# A nanobody against head decoration protein

The target is head decoration protein from Pseudomonadaceae: MSIVNEPTDDWITGSHPYNTALGTLASGTNVAARVPLGQVSATGKFVPWDPAAEDGSQVAVRLSLYPVEAGAGDAEAQMITGGSFNPDLVAWPAGTTSAQKLAAFAGTPIVLQKPV

The starting nanobody, numbered sequentially: QVQLVESGGGLVQPGRSLRLSCAASGYTISHYSNAWYRQAPGKQRELVASIWRSGSTNYADSVKGRFTISRDNGKNTVYLQMNSLKPEDTAVYYCNVNGGMYWGQGTQVTVSS

A model of the two together, with the target as the first chain:
């Protein structure tokens, strides 16, 4: 089903379906939709991407699909693992540079491109 | 419920200092990126400073060296220390979580003689 009433610069920018997989959002976080997520190497759990981290979460590997509340404990959620999306609608951490945005998902099945 | 309450704004003379506070409830500030934005009348909202989950900080060029973002995890509060204030810093200042997920109501800062 196509997205009804979305403008031409909407979220999905490719013609193929996006992919999802279940993942654990680590306790102590709540995230909005479209948040870049990194994976903590020691636990395998996901947290908001932080390119200055040193625990594995400095690499953006997923996007949140919908808001997830893990404030009181770990939460299982479906997360975007692949697809084509509008970089202008990603919920980047404040202060993310253009270069960081361009490189954030490099080597992953997630592609960031503006609508044609 | 998540709430962000800004305080510490006011009217000050150029060259003086203010410290803004953003008291958070309903979440733990150290688990998120936090930011201060400002909006002057007739202008777009602009990023002033951010502090990431790791503790790394970023500043707009116009405030670098004058403003400092910090947080006190024990008080669940984010701060913006504003030194050497200029008339150009006049704006409503907003604190923010996770790139726009949550916003405070804003606090007015006015710098004039």
């Amino acid at each position: 089903m196509s997205i009804v009433n979305e403008p031409t610069d909407d979220w999905i920018t490719g013609s193929h379906p996006y992919n999802t997989a279940l993942g654990t959002l680590a306790s102590g976080t709540n995230v909005a939709a479209r948040v870049p997520l990194g994976q903590v190497s020691a636990t395998g759990k996901f947290v908001p991407w932080d390119p200055a981290a040193e625990d594995g979460s400095q690499v953006a590997v997923r996007l949140s699909l919908y808001p997830v509340e893990a404030g009181a404990g770990d939460a299982e959620a479906q997360m975007i693992t692949g697809g084509s999306f509008n970089p202008d609608l990603v919920a980047w951490p404040a202060g993310t540079t253009s270069a960081q945005k361009l490189a954030a998902f490099a080597g992953t099945p997630i592609v960031l491109q503006k609508p044609v | 419920q998540v709430q962000l309450v800004e305080s510490g704004g006011g009217l000050v003379q150029p060259g003086r200092s203010l410290r803004l506070s953003c008291a958070a409830s309903g979440y733990t500030i150290s688990h998120y990126s936090n930011a201060w934005y400002r909006q002057a009348p007739g202008k777009q909202r602009e990023l002033v400073a951010s502090i990431w989950r790791s503790g790394s900080t970023n500043y707009a060029d116009s405030v670098k060296g004058r403003f400092t973002i910090s947080r006190d995890n024990g008080k669940n509060t984010v701060y913006l220390q504003m030194n050497s204030l200029k008339p150009e810093d006049t704006a409503v200042y907003y604190c923010n979580v996770n790139g726009g997920m949550y916003w405070g109501q804003g606090t007015q800062v006015t710098v004039s003689s």

All structures and binding outcomes here are computed predictions, untested by experiment.

## The CDR1 and CDR2 loops

Problem: After S54R in CDR2, does the nanobody bind more or less avidly?

Solution: Far less avidly, the prediction says. Binder S54 hydrogen-bonds to target D50 through both backbone and side chain, and rests against target A52. With arginine, no reliable complex emerges. Its charge suits aspartate, but it is probably too long for this close fit.

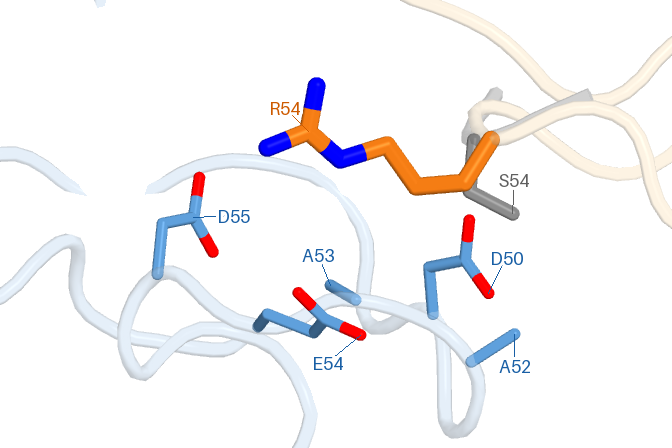
S54R near target D50 and A52, with the old side chain gray, the new orange and target residues blue. These views use one predicted model apiece and draw its polar contacts as dashes; some don't hold up in repeat predictions, and the text doesn't count them.

Problem: Does H31Y in CDR1 make the association less stable?

Solution: No, predicted stability is about the same, so the baseline, our best design so far, stands. Tyrosine keeps histidine's contact with target G28 but loses its hydrogen bond to that backbone. Binder W52 gains target T96 while binder Y37 loses target A94, and these changes may cancel.

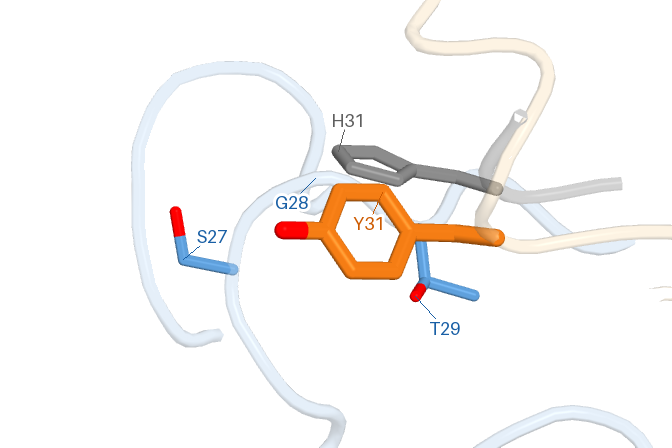
H31Y beside target S27, G28 and T29.

Problem: Is complex formation favoured or disfavoured by R53K in CDR2?

Solution: Disfavoured, by prediction. Binder R53 lies against target V47 and D50, hydrogen-bonding to target D50, S57 and the P48 backbone. Lysine cannot be placed with confidence. It keeps the charge but probably cannot reproduce arginine's spread of hydrogen bonds.

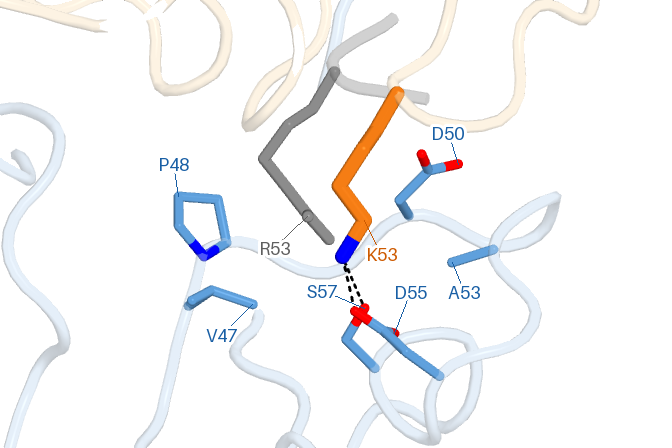
R53K among target V47, P48, D50 and S57.

Problem: Does R53V leave binding intact?

Solution: No, it impairs predicted binding, and the docking becomes uncertain. Valine could suit hydrophobic target V47, but it lacks the reach and the side-chain donors to bridge target P48 and S57.

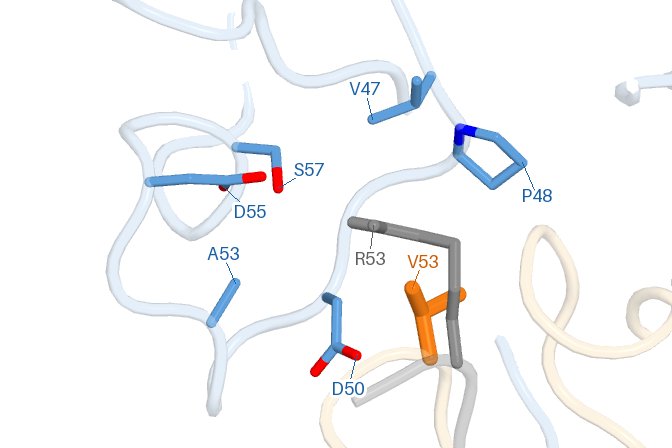
R53V among target V47, P48, D50 and S57.

Problem: If we introduce A35F in CDR1, should we expect improvement?

Solution: No, expect a steep decline. Binder A35 only grazes target A94, and the phenylalanine variant finds no convincing binding position. There is probably no room for a ring.

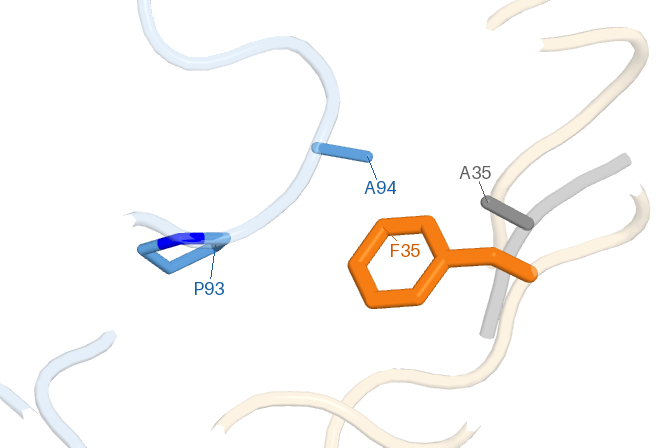
A35F near target P93 and A94.

Problem: Is the CDR2 variant W52I a weaker or stronger partner?

Solution: Much weaker, the modelling suggests. Binder W52 covers target D50, P51 and A52 and hydrogen-bonds to the target's A94 backbone. Isoleucine, which gives no dependable complex, has neither the broad ring nor the NH that seem to link these loop segments.

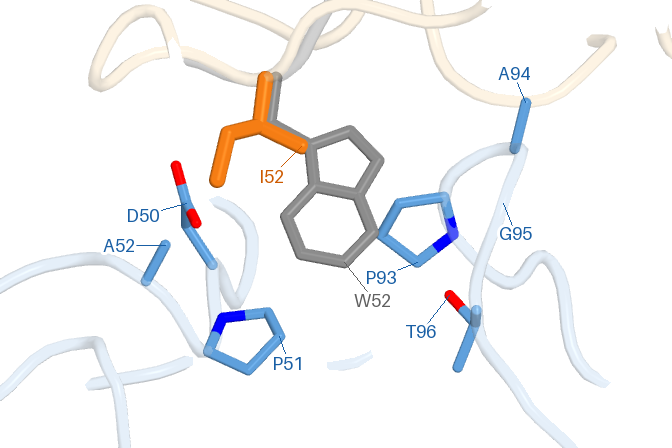
W52I laid onto the earlier design's pose, beside target D50, P51, A52 and A94.

## CDR3 and the neighbouring loops

Problem: After G99A in CDR3, does the nanobody bind more or less avidly?

Solution: More avidly, by prediction, and G99A enters the baseline. Glycine brushes target W92 and A94; alanine brushes target A91 and P93, while binder Y32 gains contact with target P48. The methyl group may steady the loop, though such light contacts leave the cause unclear.

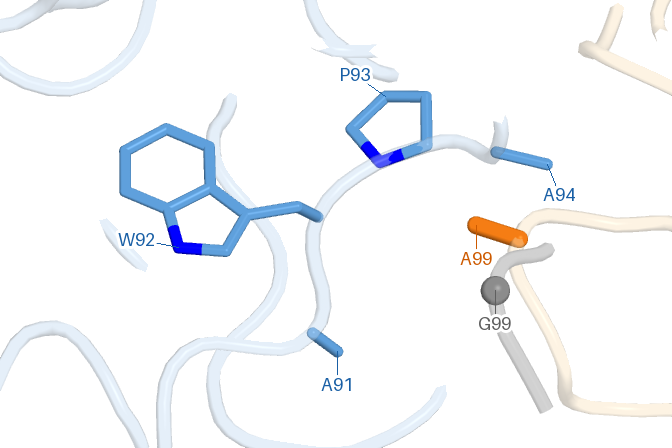
G99A beside target A91, W92, P93 and A94.

Problem: Does Y32R in CDR1 make the association less stable?

Solution: Yes, predicted stability falls sharply. Binder Y32 now leans on target P48, and with arginine no trustworthy arrangement appears. An aromatic ring probably suits proline's nonpolar surface better than a flexible, charged chain does.

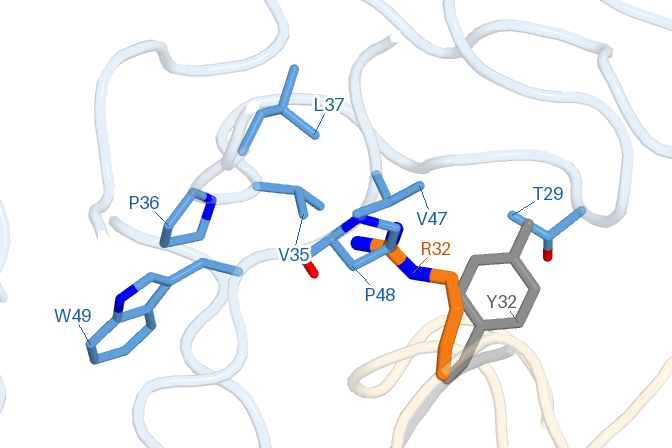
Y32R laid onto the earlier design's pose, near target V35, V47 and P48.

Problem: Is complex formation favoured or disfavoured by S50I in CDR2?

Solution: Strongly disfavoured, in the model. Binder S50 nestles against target A94 and hydrogen-bonds to its backbone. Isoleucine leaves the docking unresolved, plausibly because it removes the hydroxyl and adds branched bulk.

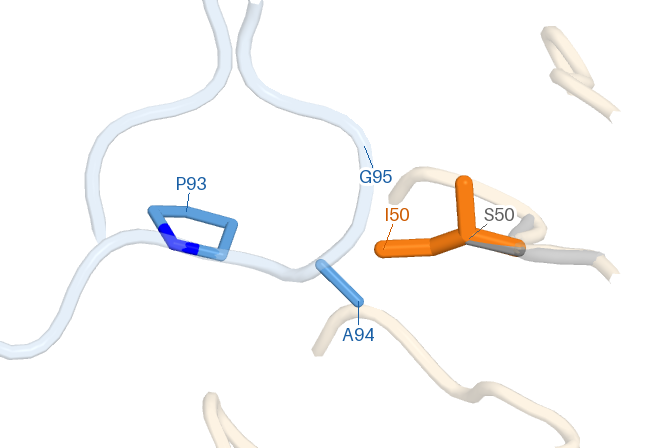
S50I laid onto the earlier design's pose, near target P93, A94 and G95.

Problem: Does S54Q in CDR2 leave binding intact?

Solution: No, it severely impairs predicted binding. Serine's close fit with target D50 and A52 gives way to an uncertain complex. Glutamine can donate hydrogen bonds, so length again looks like the obstacle, as with arginine.

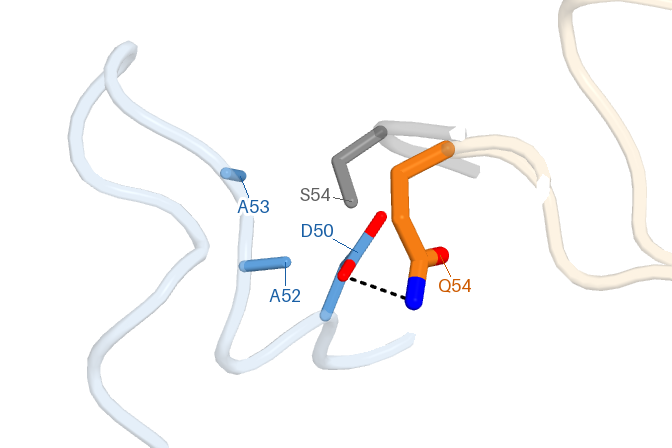
S54Q beside target D50, A52 and A53.

Problem: If we introduce R53K now that G99A is present, should we expect improvement?

Solution: No, expect a large decline. In this baseline, binder R53 forms a salt bridge with target D55 alongside contacts with target V47, D50 and S57. Lysine again yields no reliable placement, suggesting that positive charge alone is insufficient.

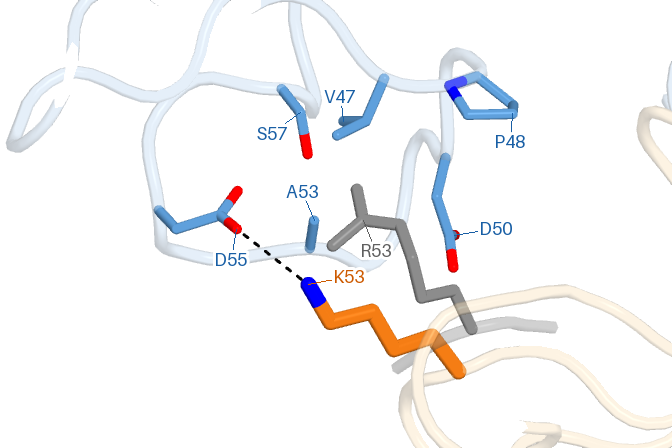
R53K near target V47, D50, D55 and S57.

Problem: Is the CDR3 variant Y102F a weaker or stronger partner?

Solution: Weaker, it is predicted. Tyrosine only skims target N30, whereas phenylalanine presses against it, so the contacts do not explain the decline. Perhaps the hydroxyl suits this polar neighbour.

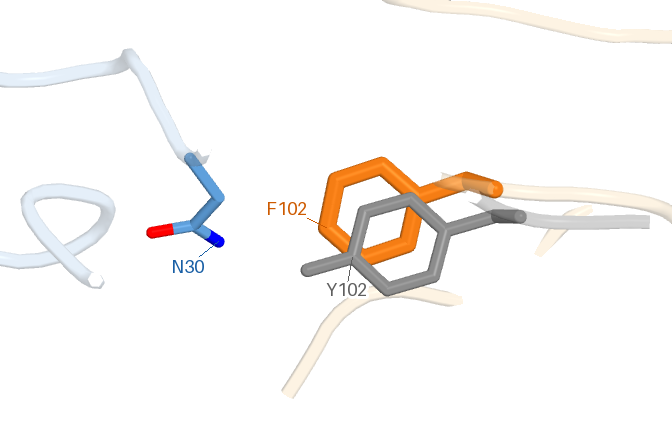
Y102F beside target N30.

## Around the target's A94 and G28 loops

Problem: After N58L in CDR2, does the nanobody bind more or less avidly?

Solution: Less avidly, the prediction indicates. Asparagine lightly touches target A94 and G95; leucine brushes only G95. This small difference explains little, though a polar amide may suit the interface edge better.

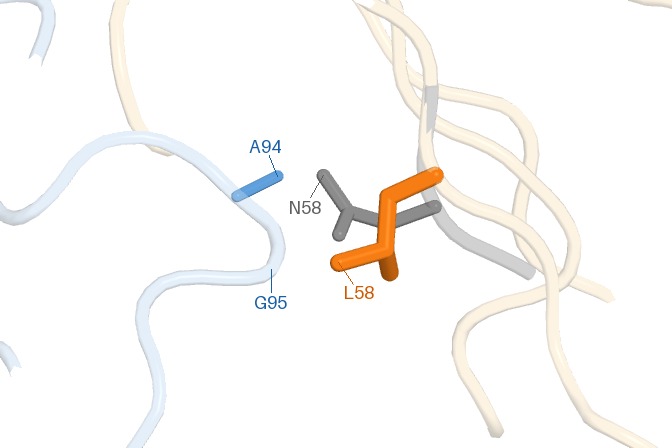
N58L near target A94 and G95.

Problem: Does W52S in CDR2 make the association less stable?

Solution: Yes, the modelled association becomes less stable. Serine hydrogen-bonds to target D50 but gives up tryptophan's packing against target D50, P51, P93 and T96, and its bond to the target's A94 backbone. Binder L47 also loses target A94. As with isoleucine, the ring seems hard to replace.

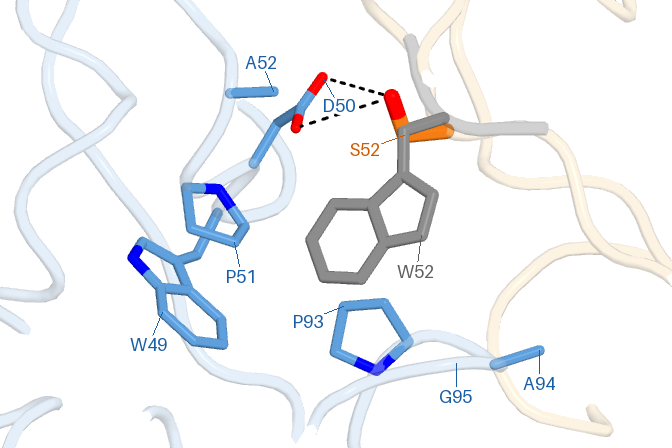
W52S near target D50, P51, P93 and A94.

Problem: Is complex formation favoured or disfavoured by S33D in CDR1?

Solution: Favoured, by prediction, so S33D joins G99A in the baseline. Serine scarcely reaches target P93 and A94. Aspartate settles against P93 and hydrogen-bonds to the A94 backbone, while binder W52 gains contact with target A52. The extra reach probably lets it accept a bond from the backbone NH.

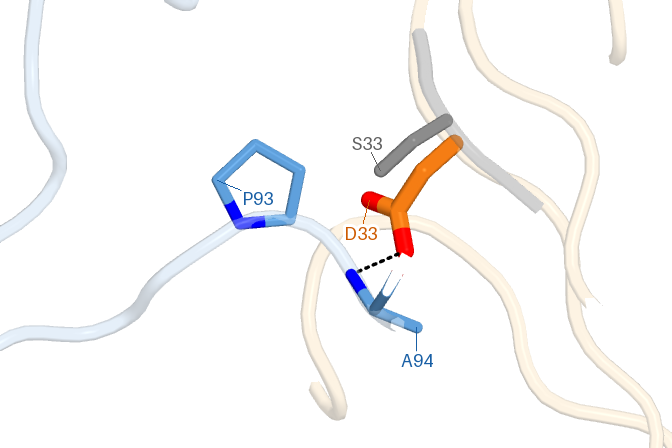
S33D beside target P93 and A94.

Problem: Does H31T in CDR1 leave binding intact?

Solution: Yes, and it improves predicted binding, so it is kept. Threonine preserves histidine's contact and hydrogen bond with target G28 and adds packing against target T29; binder Y32 also gains target V35. A compact polar side chain may fit this loop more snugly than either histidine's or tyrosine's ring.

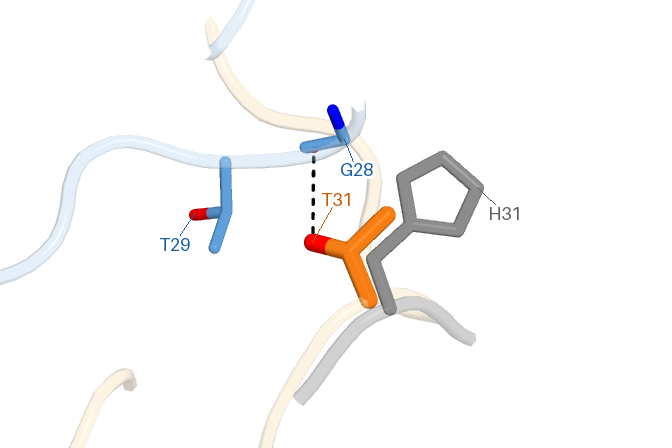
H31T beside target G28 and T29.

## What the target wants

The best design carries H31T/S33D/G99A and is predicted to bind far better than the start, with a confidently modelled interface: QVQLVESGGGLVQPGRSLRLSCAASGYTISTYDNAWYRQAPGKQRELVASIWRSGSTNYADSVKGRFTISRDNGKNTVYLQMNSLKPEDTAVYYCNVNAGMYWGQGTQVTVSS

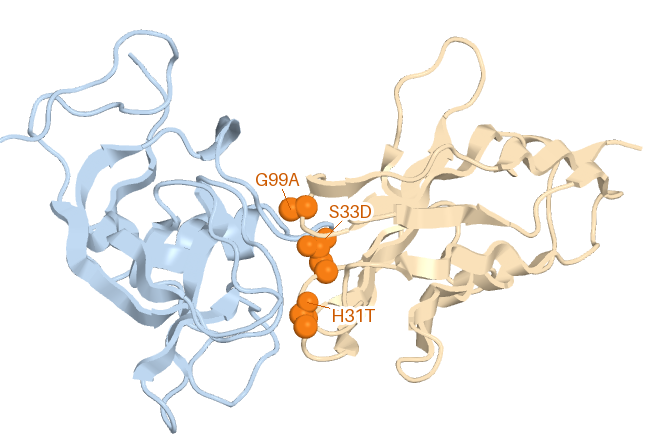
The final complex, with the target pale blue, the binder pale orange and side chains that differ from the start as orange spheres.

The predictions favour an interface built around CDR2. Binder W52 supplies a broad ring between the target's P51 and A94 loops, and binder R53 reaches target P48, D55 and S57. Small hydroxyl side chains suit binder positions 50 and 54, facing target A94 and D50 respectively.

In CDR1, they favour compact, polar T31 against target G28 and T29, aromatic Y32 against target V35, P48 and P93, and D33 as an acceptor for the target's A94 backbone. In CDR3, small A99 meets target A91 and Y102 hydrogen-bonds to target N30. Binder N98 and M101 also contact the target's N30 loop, though neither is varied here.

The predictions argue against added bulk at binder positions 35, 50 and 54, giving up the rings at 32 and 52, substituting lysine or valine for R53, and removing the polar groups at 58 and 102.